Nanobody design against an ABM domain-containing protein from Anaerolineae

The nanobody covers a stretch of helix and the neighboring loops on an ABM domain-containing protein from Anaerolineae, a surface that mixes hydrophobic and charged side chains. All structures and binding outcomes here come from computational prediction, not measurement.

Target sequence: MYVSILSGQVVKDNWVRLEEAYAKAIRHPPEGLLESFLIQDSESRTLWQIVSVWRSQEAYELGHEMKVTDTCTQLFCDAGSTPVRTAHRVSRHYSRV

Starting nanobody: EVQLVESGGGQVETGGSLRLSCQASGSIFSRYQMAWFRQRPGKEREFVATIGSSDGIPTYGSSVKGRFTISRDNAKSTVYLQMNSLKPEDTAVYYCYALSSREDSWGQGTQVTVSS

Predicted structure:
């Protein structure tokens, strides 16, 4: 299990554009994507993130390599933001069954 | 559960060619995105090439682009890696990888050795 986080500052005039682009993009998710969240920081409301949970590091790498201009990165760019991407090995997790 | 068996590895001289095969069984092959990874001596496993499940569009790692070609034959449940213009740095164990929305699976690997 592997987690990627894409973070960007998005002005209010572009929030709906970001949300609509995300909804369109997730209709055809990469094969290894298990979950995806488009989230807005509750205090710094211009801070938006896409948190993605991948089956494996290699599933993430394949999704990344096949999309050199990552669809998620392009969503932020289309909304006027240059995002920052980080990727994380999952050390511990819990899921309610 | 999909099972993967690689073949076609071996020893070849610099500038030579090899064709790797990966035979899939135990599931519907056309549902899987297929890939090759390799592990060079003393290095971590690295991406080589991938090919999509539906459209067959290939993507390559920068170190192999232009020299390697990935392809698939859904009728034979097989993915191939044609390796041309081989270099000593291509010496590695090559692993087949299958990925779907429900699972992923690895082959056991096949050794490729490129001599000077």
């Amino acid at each position: 299990m592997y987690v990627s986080i894409l973070s960007g500052q998005v002005v209010k005039d572009n929030w709906v554009r970001l949300e609509e682009a995300y909804a369109k993009a997730i209709r055809h998710p990469p094969e290894g994507l298990l979950e995806s969240f488009l989230i807005q920081d509750s205090e710094s409301r211009t801070l938006w993130q896409i948190v993605s949970v991948w089956r494996s590091q290699e599933a993430y790498e394949l999704g990344h390599e096949m999309k050199v201009t990552d669809t998620c990165t392009q969503l932020f760019c289309d909304a006027g933001s240059t995002p920052v991407r980080t990727a994380h090995r999952v050390s511990r997790h819990y899921s309610r069954v | 559960e999909v099972q993967l068996v690689e073949s076609g590895g071996g020893q070849v001289e610099t500038g030579g060619s090899l064709r790797l095969s990966c035979q899939a069984s135990g599931s519907i092959f056309s549902r899987y995105q297929m890939a090759w990874f390799r592990q060079r001596p003393g290095k971590e496993r690295e991406f080589v090439a991938t090919i999509g499940s539906s459209d067959g569009i290939p993507t390559y790692g920068s170190s192999v682009k232009g020299r390697f070609t990935i392809s698939r034959d859904n009728a034979k449940s097989t993915v191939y890696l044609q390796m041309n213009s081989l270099k000593p740095e291509d010496t590695a164990v090559y692993y087949c990888y299958a990925l779907s929305s429900r699972e992923d699976s690895w082959g056991q690997g096949t050794q490729v050795t490129v001599s000077s």

Numbering is sequential along each chain, not by an antibody scheme. At the outset, the binder's Gln33, Ala35, Phe37, Phe47, Thr50 and Tyr97 surround Leu62 on the target helix, while CDR3 reaches target Glu31, Gly32, Arg55 and Ser56. Every replacement is made in the binder's parent sequence, the best design up to that point.

1. Arg102Ser changes a CDR3 residue whose backbone hydrogen-bonds to target Arg55. The design ranks about level with the parent sequence, which is kept. Serine makes the same bond, as expected of a main-chain contact.

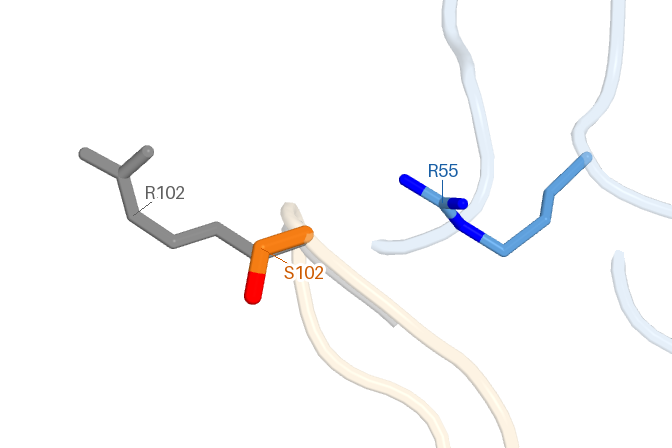
Arg102Ser beside target Arg55, with the old side chain gray, the new one orange and target residues blue. Throughout, dashed lines are the polar contacts of just the one model drawn; the description keeps to bonds found in a majority of the models.

2. Ala35Pro replaces a small CDR1 residue resting against target Leu62. It is predicted to destabilize the complex severely and is dropped. No reliable binding mode emerges, perhaps because proline removes a backbone NH and distorts the strand beneath the interface.

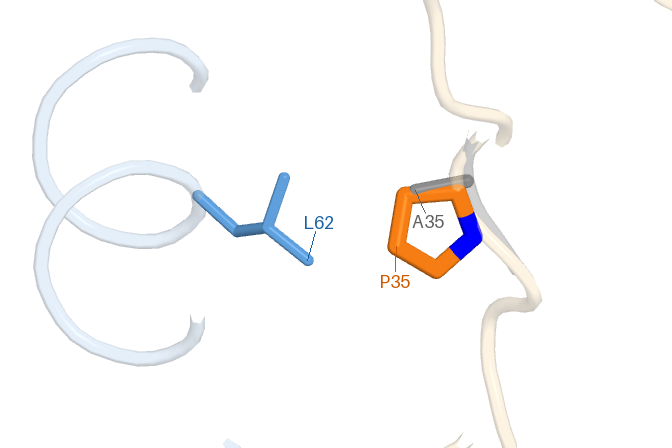
Ala35Pro overlaid on the parent's pose, with target Leu62.

3. Asp104Glu lengthens a CDR3 acid that lies against target Arg55 and hydrogen-bonds to Ser56. This design ranks higher and becomes the parent sequence. Glutamate keeps both contacts, while binder Tyr97 loses its own bond to target Ser56. The extra methylene may place the carboxylate more comfortably, though no added contact explains the gain.

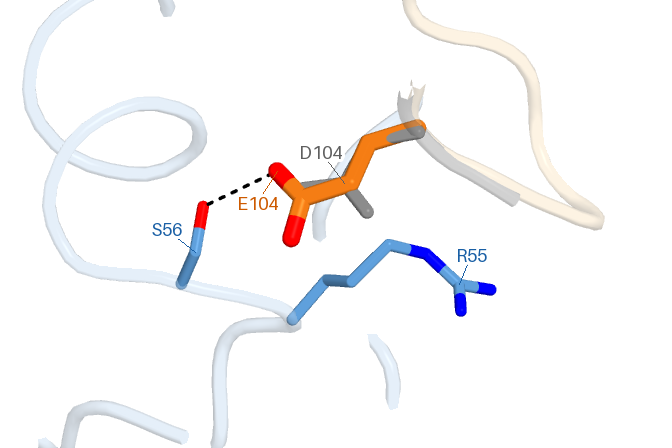
Asp104Glu with target Arg55 and Ser56.

4. Ser100Arg + Ser101Gly alters adjacent CDR3 serines. The first grazes target Glu31 and Arg55, and the second bonds to both through its backbone. The pair outperforms the parent in silico and is carried forward. Arg100 only brushes target Glu31, whereas Gly101 keeps the Glu31 bond and exchanges the Arg55 bond for a main-chain pairing with Gly32. Binder Arg102 also settles against target Leu34. The loop seems better seated, but neither replacement can be credited alone.

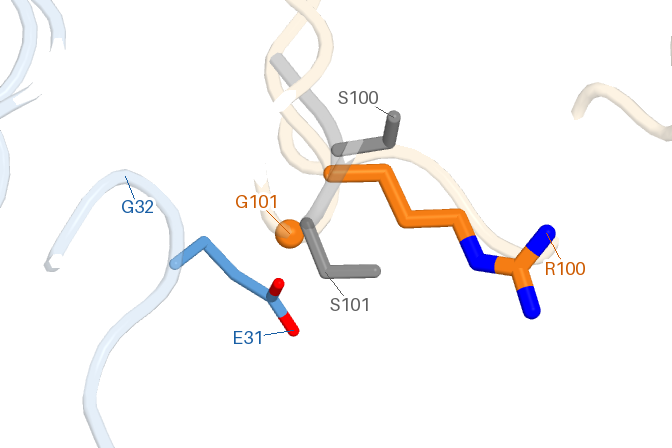
Ser100Arg + Ser101Gly with target Glu31 and Gly32.

5. Gly52Ile puts a branched side chain on a CDR2 residue that just reaches target Met66. The design ranks far lower and is set aside. It cannot be placed confidently on the target, possibly because isoleucine crowds the helix or strains CDR2.

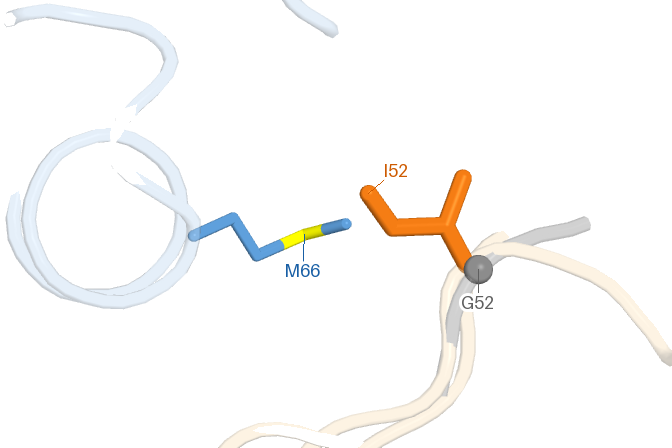
Gly52Ile overlaid on the parent's pose, with target Met66.

6. Arg100Ser + Gly101Asn changes the arginine skimming target Glu31 and the glycine bonded to Glu31 and Gly32. In silico it underperforms badly, so the parent stays. No dependable pose is found. Since earlier designs dock with Ser100, asparagine is the likelier cause, although it is not tested alone.

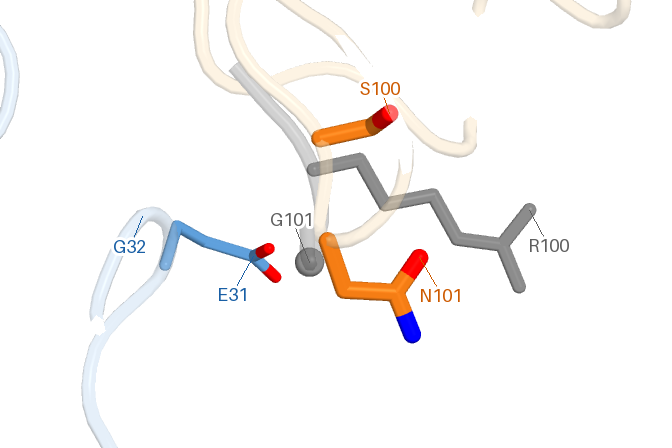
Arg100Ser + Gly101Asn with target Glu31 and Gly32.

7. Glu104Asp shortens the acid contacting target Arg55 and Ser56 to its original length. The reversal is predicted to destabilize the complex greatly and is not kept. The binder shifts, leaving Asp104 against target Lys12 and near the like charge of Asp13. Aspartate reached Arg55 and Ser56 in the starting design, so the longer side chain may matter more in the altered loop.

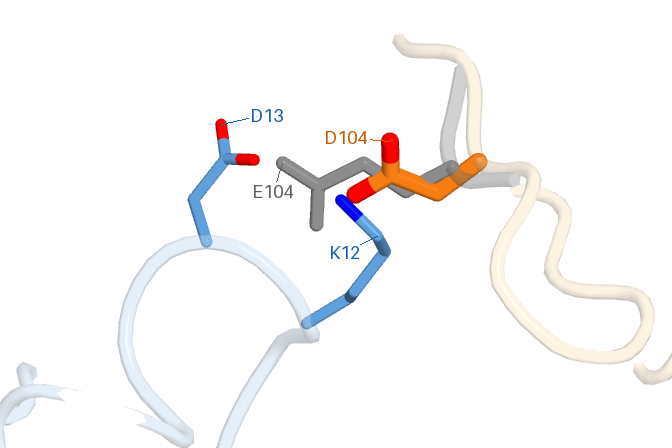
Glu104Asp with target Lys12 and Asp13, the old binder overlaid on the new pose.

8. Gly101Asn + Glu104Asp changes both the residue bonded to target Glu31 and Gly32 and the one holding Arg55 and Ser56. The design falls far down the ranking and is discarded. It has no convincing pose. Asp104 alone is already costly, so asparagine's share is unclear.

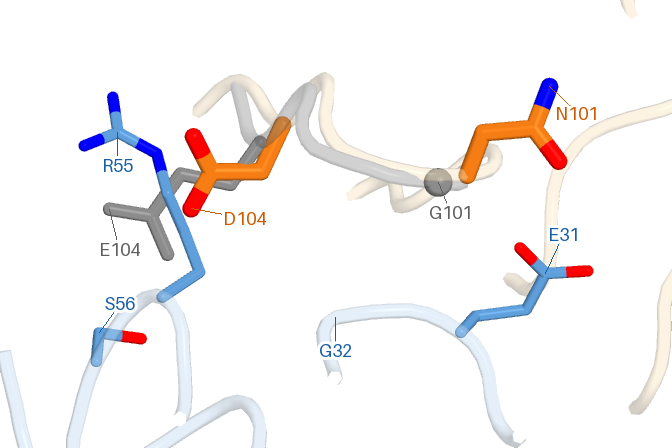
Gly101Asn + Glu104Asp overlaid on the parent's pose, with target Glu31, Gly32, Arg55 and Ser56.

9. Leu99Ile + Gly101Lys replaces the CDR3 leucine nestled against target Glu31, Gly32 and Ala59, along with the glycine bonded to Glu31 and Gly32. The ranking hardly moves, and the parent is retained. Isoleucine covers the same residues, lysine preserves both backbone bonds, and binder Thr59 gains contact with target Met66. Glycine is thus not obligatory here, perhaps because a flexible lysine can turn toward solvent.

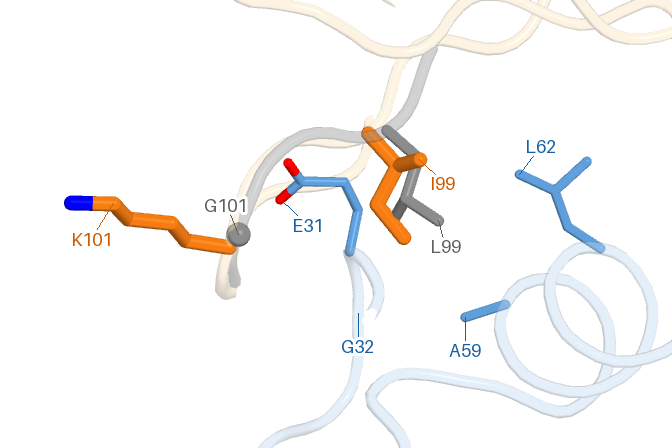
Leu99Ile + Gly101Lys with target Glu31, Gly32, Ala59 and Leu62.

10. Tyr97Pro + Gly101Tyr removes a CDR3 ring lying on target Leu62 and adds one at the position bonded to Glu31 and Gly32. The combination ranks much lower and is abandoned. The prediction settles on no trustworthy complex. Lost packing, a strand distorted by proline or bulk at 101 could each contribute.

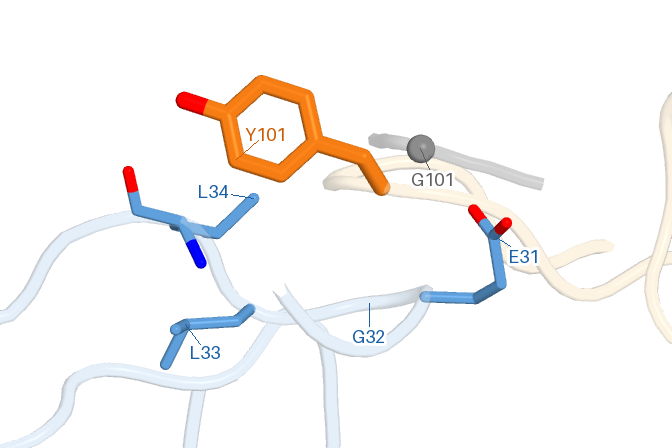
Gly101Tyr overlaid on the parent's pose, with target Glu31, Gly32, Leu33 and Leu34.

11. Gly52Ser + Glu104Trp enlarges the glycine near target Met66 and replaces the acid at Arg55 and Ser56. A large destabilization of the complex is predicted, and the parent stands. The binder's placement becomes uncertain. Tryptophan lacks the charge that complements target Arg55, but serine may also be at fault.

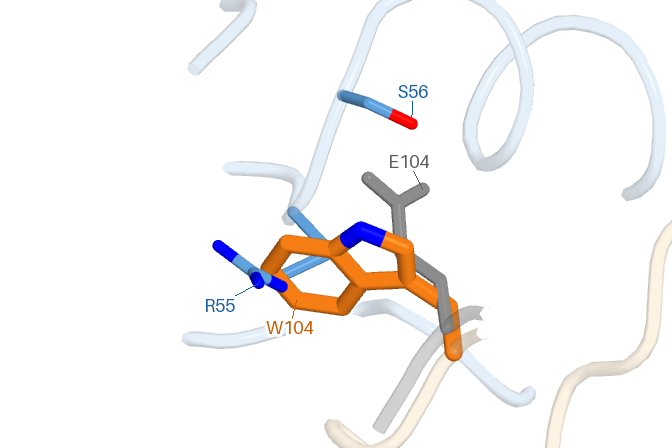
Glu104Trp overlaid on the parent's pose, with target Arg55 and Ser56.

12. Thr50Gly removes a CDR2 side chain packed against target Leu62 and Met66. The replacement is predicted to stabilize the complex and enters the parent sequence. Gly50 scarcely meets target Leu62, and binder Gln33 and Phe37 lose contact with that leucine. In exchange, Gln33 reaches target Glu31, and binder Tyr97 packs against Glu58 and hydrogen-bonds to the Ala59 backbone. Removing bulk probably lets the helix settle differently against the binder.

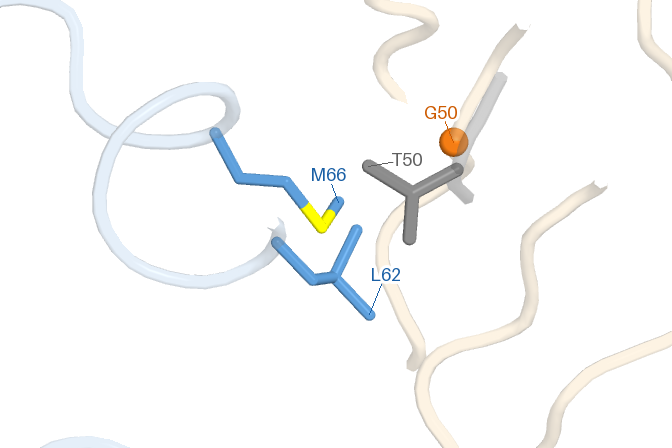
Thr50Gly with target Leu62 and Met66.

13. Gly101Tyr, now on its own, adds a ring to the residue bonded to target Glu31 and Gly32. It underperforms by a wide margin in silico and is not adopted. Both backbone bonds survive, while binder Gln33 loses a contact with target Met66. That hardly explains so large a drop, though a rigid ring may fit poorly beside the target loop.

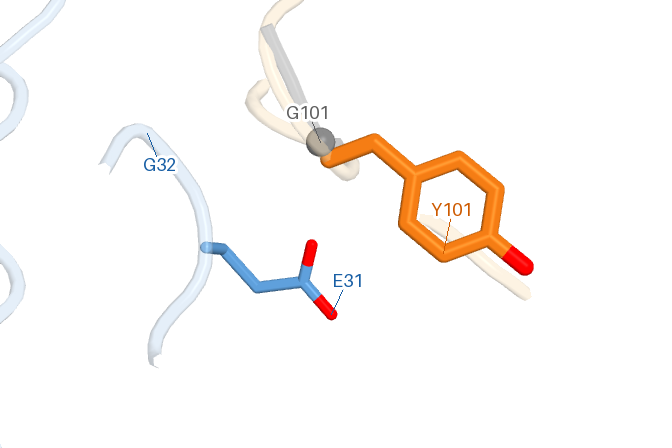
Gly101Tyr with target Glu31 and Gly32.

14. Leu99Ile + Gly101Trp changes the leucine, which now touches target Leu62 as well as Glu31, Gly32 and Ala59, and the glycine bonded to that same loop. The design ranks far below the parent and is dropped. No credible pose results. Ile99 was tolerated alongside lysine in an earlier parent, so suspicion falls on tryptophan.

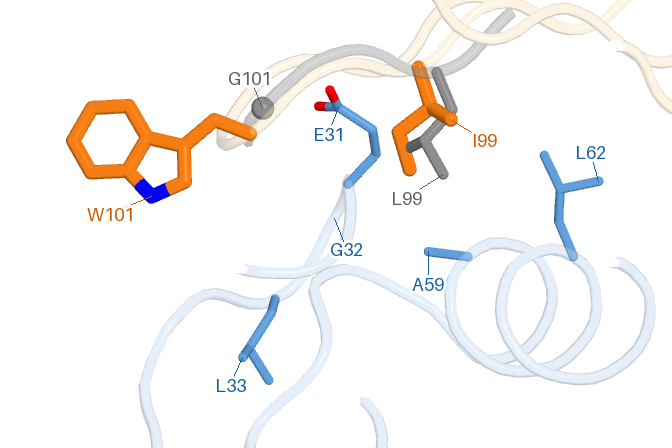
Leu99Ile + Gly101Trp with target Glu31, Gly32, Leu33, Ala59 and Leu62.

15. Gly50Met places a long hydrophobic side chain where glycine only grazes target Leu62. It ranks lower, and glycine stays. Methionine packs against target Leu62 and Met66, and binder Phe37 regains Leu62, much as with threonine. These extra contacts apparently count for less than leaving the helix room.

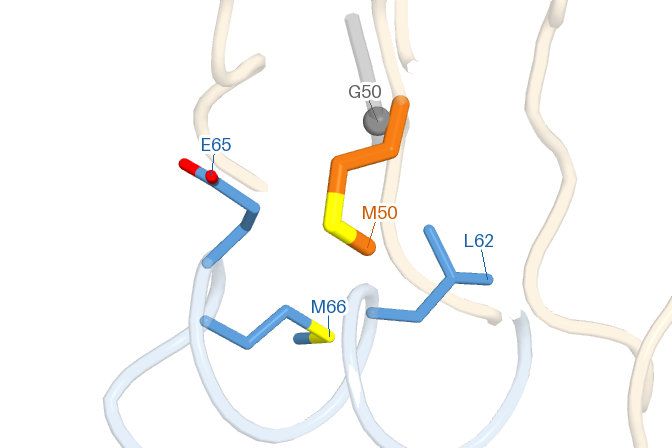
Gly50Met with target Leu62, Glu65 and Met66.

16. Tyr97Ser removes the ring that lies against target Glu58 and Leu62 and bonds to the Ala59 backbone. The complex is predicted to be much less stable, so tyrosine is kept. The binder no longer docks with confidence. Serine is presumably too short to provide either the packing or the bond.

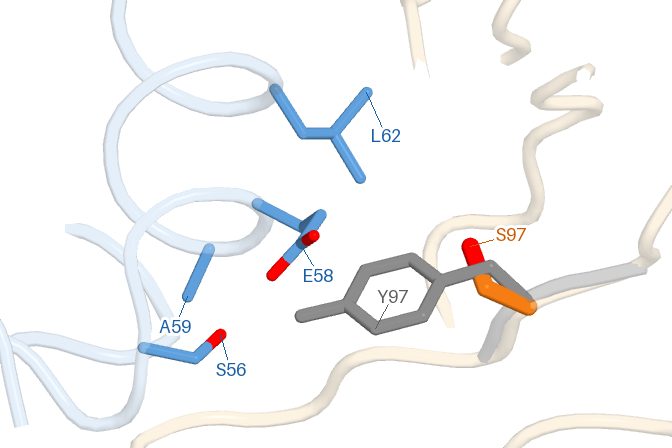
Tyr97Ser overlaid on the parent's pose, with target Ser56, Glu58, Ala59 and Leu62.

17. Arg100Phe exchanges a charge for a ring at the position skimming target Glu31. The design performs about like the parent in silico and does not displace it. Phenylalanine makes equally little contact, suggesting that arginine's charge contributes little.

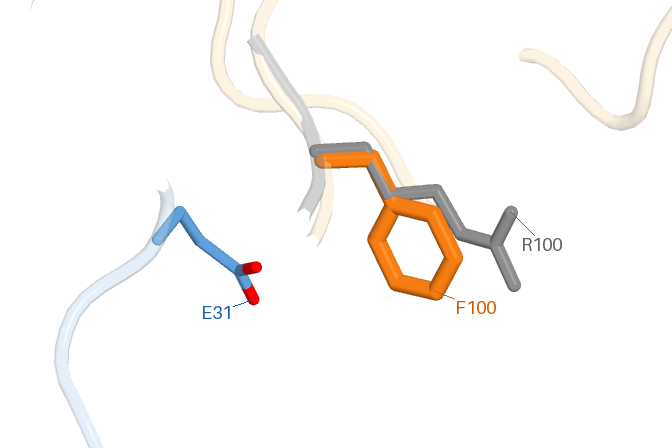
Arg100Phe with target Glu31.

The best design overall is design 12, carrying Thr50Gly + Ser100Arg + Ser101Gly + Asp104Glu. It ranks far above the starting nanobody and has a confidently predicted interface.

Final nanobody: EVQLVESGGGQVETGGSLRLSCQASGSIFSRYQMAWFRQRPGKEREFVAGIGSSDGIPTYGSSVKGRFTISRDNAKSTVYLQMNSLKPEDTAVYYCYALRGREESWGQGTQVTVSS

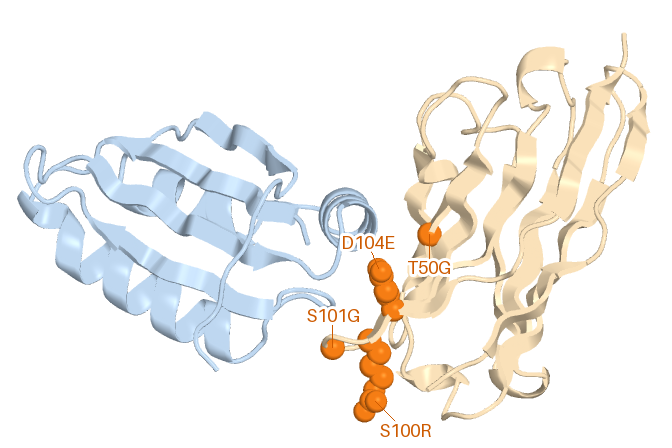
The final complex, with the target pale blue, the binder pale orange and side chains that differ from the start as orange spheres.

The predictions favor a binder that cradles the target helix without crowding it. Binder Tyr97 supplies a ring against target Glu58 and Leu62 and a hydrogen bond to Ala59, with small Ala35 and aliphatic Leu99 also meeting Leu62. Along the helix, binder Phe37 and Trp106 cover target Glu58, Phe47 and Thr59 meet Glu65, and Gln33 spans Glu31 and Met66, though these binder positions were never varied. Glycine is preferred at binder position 50 and is the safest choice at 52.

At the target loops, the predictions favor Glu104 against Arg55 and Ser56, and backbone bonds from binder position 101 to Glu31 and Gly32. Glycine suits 101, lysine is tolerated together with Ile99, and positions 100 and 102 each accept a very different side chain. They disfavor aromatics and probably asparagine at 101, aspartate at 104, proline at 35, added bulk at 50 or 52, and loss of the tyrosine at 97.